A small helical surface that mixes hydrocarbon with charge poses a double problem: a partner must cover the nonpolar side chains without stranding the charged ones away from water. The target here, a bacterial carrier domain-containing protein, presented such a surface to a 66-residue minibinder. All structures and outcomes below were model-based predictions, and none was tested experimentally.

Target sequence: MNDEAILERLQEIMADVFDEDDLVVTRDTTAEDVEEWDSLSHIRLMVAIEREFNVKFTNAEIESLESVGDLVDKLKAKTS

Starting binder: SFFVTARARSLIRAGRLEEAKRVLRRFGRENGVDPQMVEELLADVAANPPDVAVRYAELFVNPPAN

A model of the two together, with the target as the first chain:
Amino acid sequence: MNDEAILERLQEIMADVFDEDDLVVTRDTTAEDVEEWDSLSHIRLMVAIEREFNVKFTNAEIESLESVGDLVDKLKAKTS
Amino acid sequence: SFFVTARARSLIRAGRLEEAKRVLRRFGRENGVDPQMVEELLADVAANPPDVAVRYAELFVNPPAN
């Protein structure tokens, strides 16, 4: 699955989890850019991503993510 | 928190959902988590199959630092 397809699916998941229909994300998007991204929505987001991509993240992997781009890269590695 | 995670996971996988909720609710109280957030998290646990419910519990008890 290519980077653009992963990013598009992530945008759909994030829009749903954050209840933000107009959400647009790029590789440079961070949690600071999204007001709705709080501790509960973070848990919901990680669970939703694991289900959609059939992967599991360790806490160390989650802690290392600084941007949506890092998340795309991690998902590409786990699904190849 | 390791023991809380292991206990919640075991209870969820055994189908002992109300016991798992009591464990997680107690953990939330003891750690000062907003009660509304706890009840929303527990609703997520209750609404999902065991493997997904366990992930909610794991991330709730041991949240990543970021």

The target offered helical Leu40, Ile43 and Val47, bordered by Arg44, Glu50 and Arg51, with Lys56 and Phe57 in a loop. The binder faced them with its third and fourth helices and its tail. Each design was compared with the best so far, the incumbent.

The first design combined Glu40→Leu, Leu59→Ile and Asn66→Gln, and was predicted to stick far less tightly. In the starting binder, Glu40 formed a salt bridge with target Arg44, Leu59 lay against target Ile43, and the Asn66 backbone hydrogen-bonded to target His42. The variant could not be placed reliably, leaving the cause unresolved.

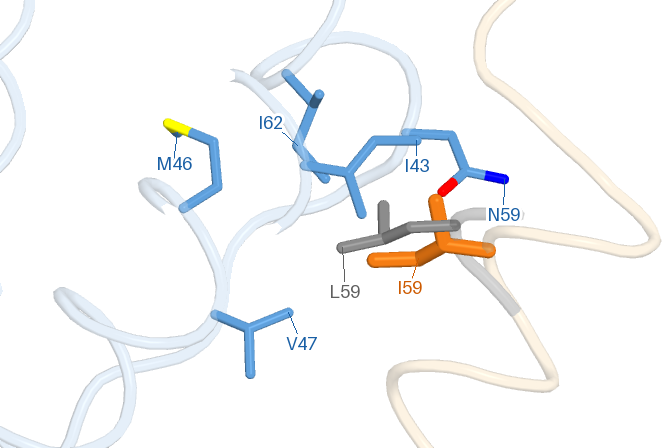
Leu59→Ile near target Ile43, Met46 and Val47, with the old side chain gray, the new one orange and target residues blue. In every panel, a dashed line is a polar contact in that particular model; only those that persist from model to model count as bonds in the text.

Relative to the incumbent, Pro64→Asn with Asn66→His seemed to disfavor complex formation. Binder Pro64 had rested on target Ile62 and Glu63, whereas asparagine only grazed Glu63, and the new histidine found no lasting partner. Neighboring Ala65 also let go of target Glu63, suggesting a loosened tail.

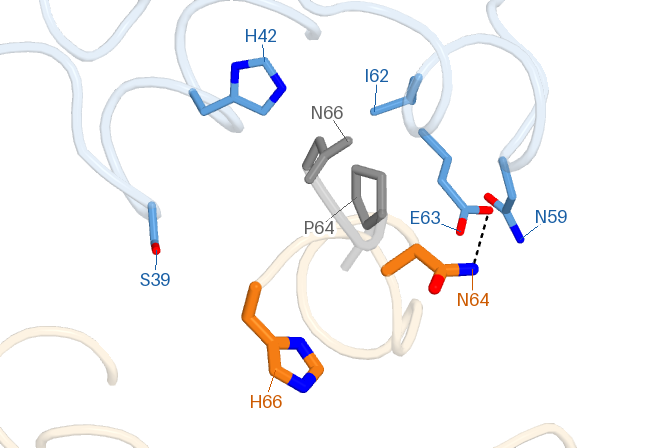
Pro64→Asn and Asn66→His near target His42, Ile62 and Glu63.

As a result of Arg55→Ala, much predicted affinity was lost. This fourth-helix arginine had paired with target Glu50, leaned on target Lys56 despite their like charges, and hydrogen-bonded to the target's Phe57 backbone. A methyl group can neither reach so far nor make those bonds, which probably explains why no dependable pose emerged.

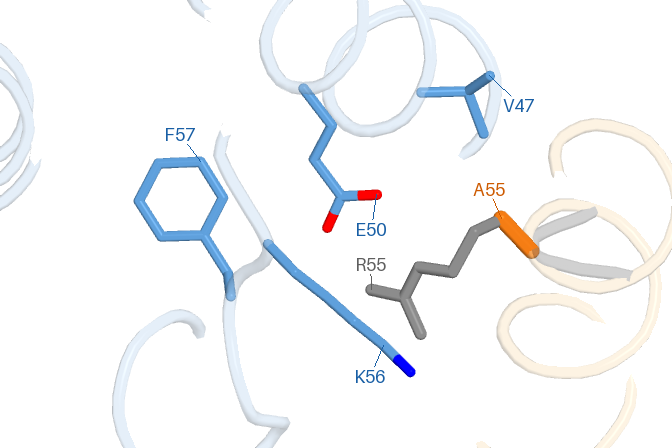
Arg55→Ala, overlaid on the earlier pose, with target Glu50, Lys56 and Phe57.

Glu40→Tyr with Asn66→His made the binder stick less tightly in the model. Tyrosine lay against target Arg44 but could not replace the salt bridge, and residue 66 lost its backbone bond to target His42. Packing shifted elsewhere too, with binder Tyr56 leaving target Ile43.

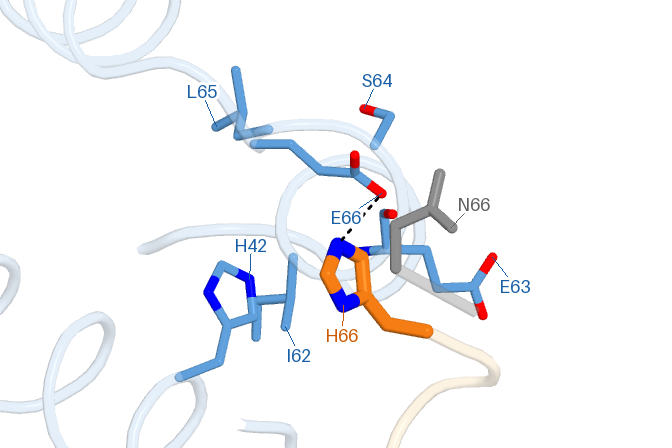
Asn66→His near target His42, Ile62 and Glu63.

Phe2→His with Ala43→Arg was predicted to favor complex formation, and this design became the incumbent. Neither position, in the binder's first and third helices respectively, touched the target steadily before or after. Binder Arg55 gained packing against target Glu50, but any link to the substitutions was indirect.

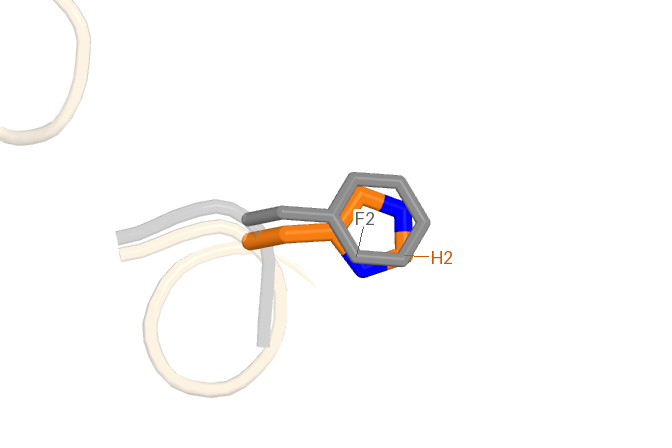
Phe2→His, with no target residue close enough to draw.

With Tyr56→Phe, Leu59→Phe and Pro64→Ala, computed affinity fell sharply. Binder Phe56 kept the tyrosine's contacts with target Ile43, Arg44 and Val47, while Phe59 spread beyond Ile43 to Met46, Val47, Glu50 and Ile62. However, binder Ala64 lost the proline's contacts, and Arg55 no longer packed against target Glu50. Broader hydrophobic coverage at one position evidently did not ensure a better complex.

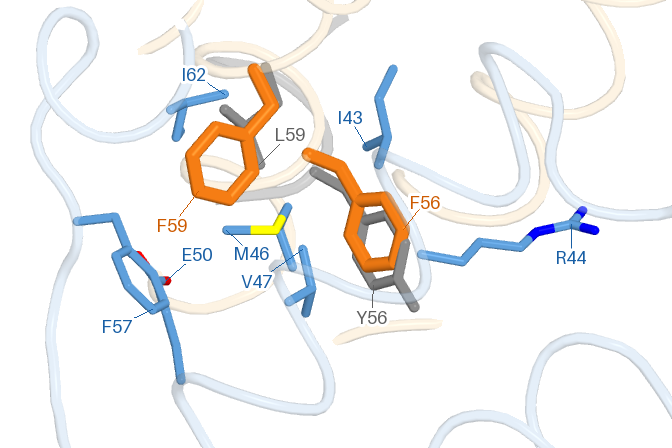
Leu59→Phe and Tyr56→Phe among target Ile43, Arg44, Met46 and Val47.

Put simply, Glu40→Ser with Ala65→Phe gave a much looser predicted complex. Short, neutral serine scarcely reached target Leu40 and Arg44. In the tail, phenylalanine settled on target Ser39, His42 and Ile43, giving up the alanine's backbone bond to target Glu63. Either lost polar interaction might have outweighed the new packing.

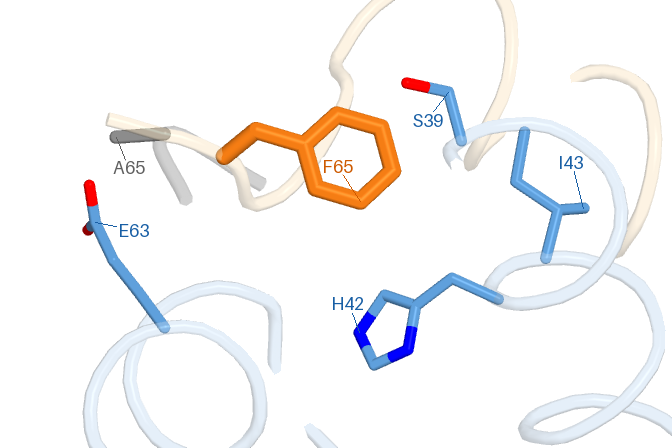
Ala65→Phe beside target Ser39, His42, Ile43 and Glu63.

Against the incumbent, Ala47→Gly seemed to disfavor the complex strongly. Neither residue at this position in the binder's third helix made steady contact with the target. Glycine generally makes helices more flexible, but the contacts offered no explanation.

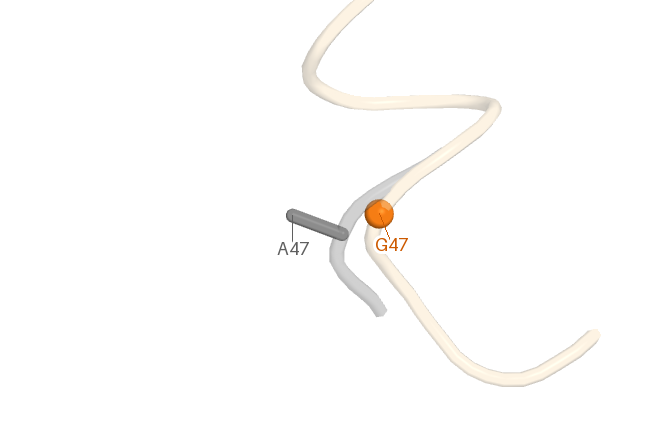
Ala47→Gly, with no target residue within drawing range.

Through Arg13→Glu, Ala47→Gly and Pro63→Met, predicted affinity was gained, and all three were carried forward. Binder positions 13 and 47 remained out of contact. Pro63 had brushed target Asn59, whereas methionine reached lightly toward target Ser39 and Ile43. The glycine that had fared badly alone was thus tolerated in company, although neither companion could be given sole credit.

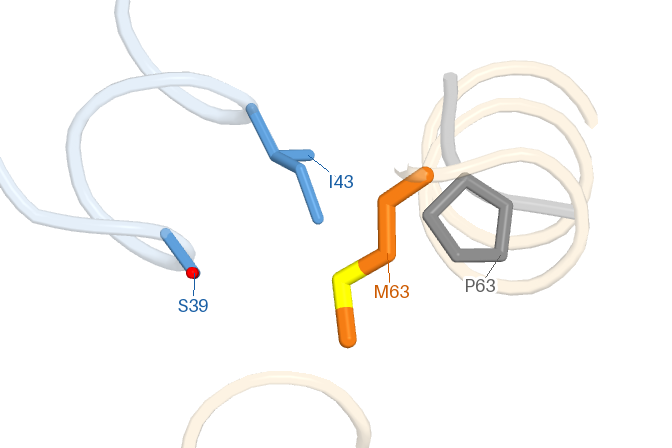
Pro63→Met beside target Ser39 and Ile43.

Glu40→Tyr, Leu41→Val and Met63→Leu were expected to loosen binding greatly. Tyrosine kept contact with target Leu40 but forfeited the salt bridge to target Arg44. Valine, like the leucine before it, only skimmed the target. Binder Leu63 packed more closely on target Ile43, apparently without compensating.

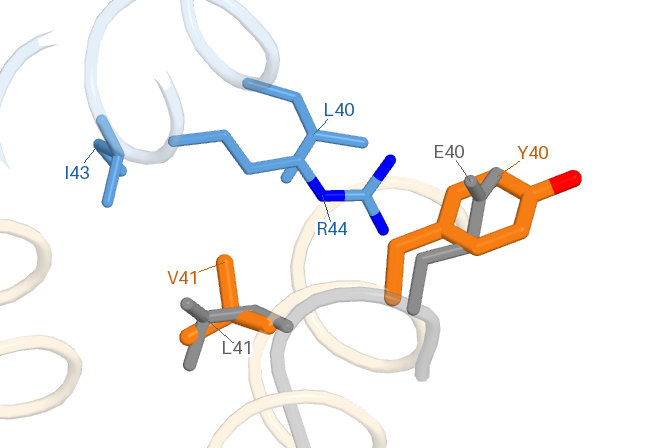
Glu40→Tyr and Leu41→Val near target Leu40, Ile43 and Arg44.

Tyr56→Ile with Asn62→Tyr seemed to set complex formation far back. The binder's Tyr56 ring had spanned target Ile43, Arg44 and Val47, but the shorter, branched isoleucine made only glancing contact with Ile43 and Val47. Binder Tyr62 stayed against target Asn59 and added a hydrogen bond to target Glu63, so the lost central coverage was the likelier cause.

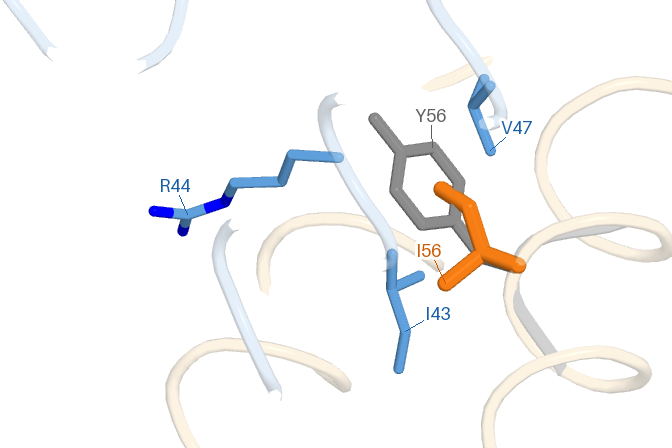
Tyr56→Ile facing target Ile43, Arg44 and Val47.

Following Ala6→Glu, Met37→Ile and Val52→Asp, modelled affinity dropped steeply. Binder position 6 remained out of contact. Flexible Met37 had covered target Ser39 and Leu40, while isoleucine hardly reached Leu40. Aspartate replaced the valine's packing on target Arg51 with a salt bridge, perhaps a poor trade, since charges are costly to strip of water.

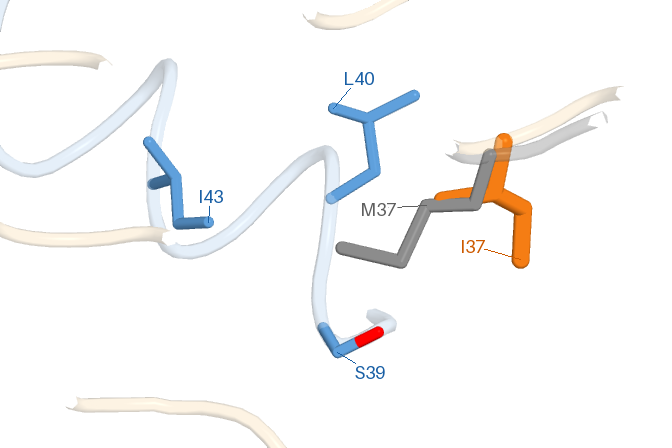
Met37→Ile near target Ser39, Leu40 and Ile43.

Glu40→Phe with Leu41→Gln left the binder predicted to hold far less tightly. These third-helix substitutions removed the carboxylate facing target Arg44 and put a polar amide where leucine had bordered target Leu40 and Ile43. No credible pose resulted, so their effects could not be separated.

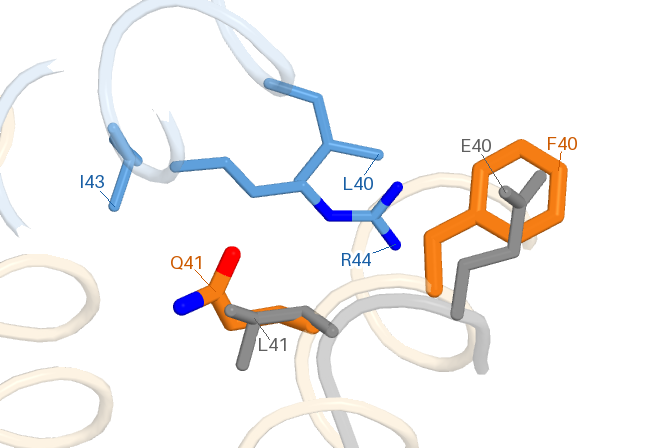
Glu40→Phe and Leu41→Gln with target Leu40, Ile43 and Arg44.

Relative to the incumbent, Leu41→Tyr appeared highly unfavorable to the modelled complex. Tyrosine packed on target Ile43, which leucine had only grazed, but binder Met37 came away from target Ser39 and Leu40. The bulky ring may have won its contact by displacing a neighbor.

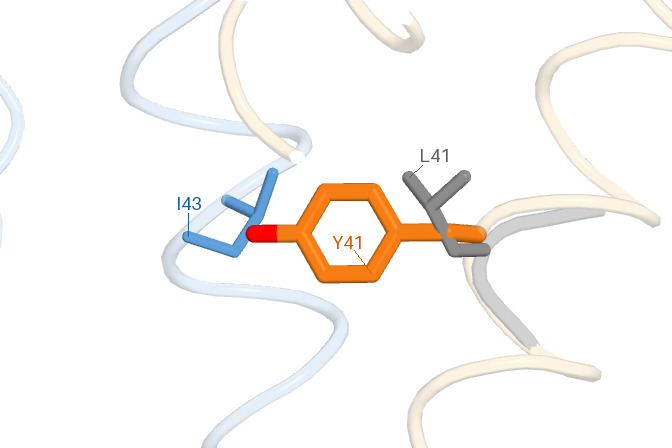
Leu41→Tyr beside target Ile43, with the old binder overlaid on the new pose.

With Ala14→Gly and Ala46→Glu, predicted affinity was neither appreciably gained nor lost, and the incumbent stayed. Neither binder position engaged the target before or after. The salt bridge from binder Glu40 to target Arg44 disappeared, suggesting that this pairing was not itself indispensable.

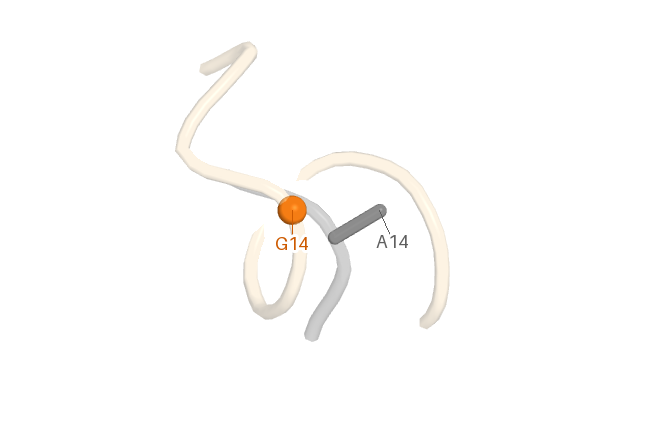
Ala14→Gly, with no target residue near enough to show.

Put simply, Pro64→Phe was predicted to tighten binding, and it was kept. By this stage, the proline at the end of the binder's fourth helix had no steady target contact. Phenylalanine packed on target Ser39, and adjacent Met63 settled against target Ser39 and His42. The ring probably added coverage, while removing proline may have let its neighbor seat better.

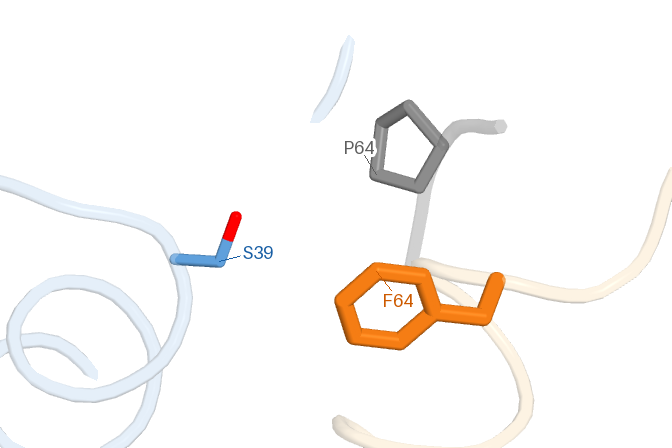
Pro64→Phe beside target Ser39, with the old binder overlaid on the new pose.

This design was the best overall, with a confidently modelled interface and far stronger predicted binding than the start. It carried Phe2→His, Arg13→Glu, Ala43→Arg, Ala47→Gly, Pro63→Met and Pro64→Phe.

Final binder: SHFVTARARSLIEAGRLEEAKRVLRRFGRENGVDPQMVEELLRDVAGNPPDVAVRYAELFVNMFAN

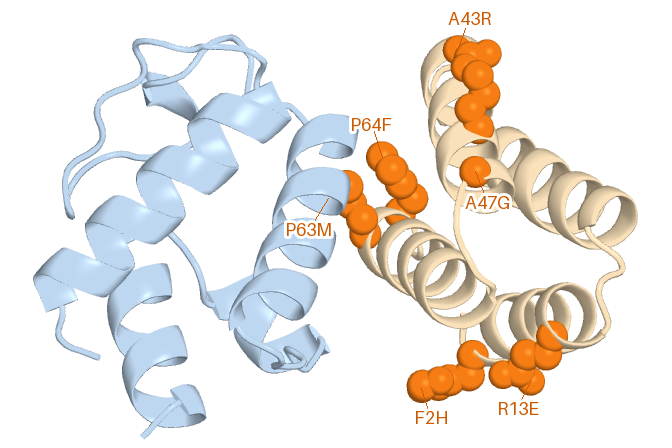
The whole final complex, with the target pale blue, the binder pale orange and side chains differing from the start as orange spheres.

The predictions favored a nonpolar center with polar anchors at its edges. At the center, binder Tyr56 laid a broad ring across target Ile43, Arg44 and Val47, supported by Leu59 and Phe60 on Ile43. Binder Met37, Met63 and Phe64 supplied long or aromatic side chains around target Ser39, and Val52 packed on target Arg51. The best-supported anchor was binder Arg55, reaching target Glu50 and the Phe57 backbone, while binder Asp44 paired with target Arg44 and Asn62 hydrogen-bonded to target Asn59.

The predictions also favored keeping binder Glu40, which ended up packing on target Leu40 without its salt bridge. Every design replacing it fared worse, though each carried other substitutions. They argued against truncating binder Arg55 or putting tyrosine in place of Leu41 and, less certainly, against short, branched residues at binder positions 37 and 56. New contacts that came at the expense of established ones were generally best avoided.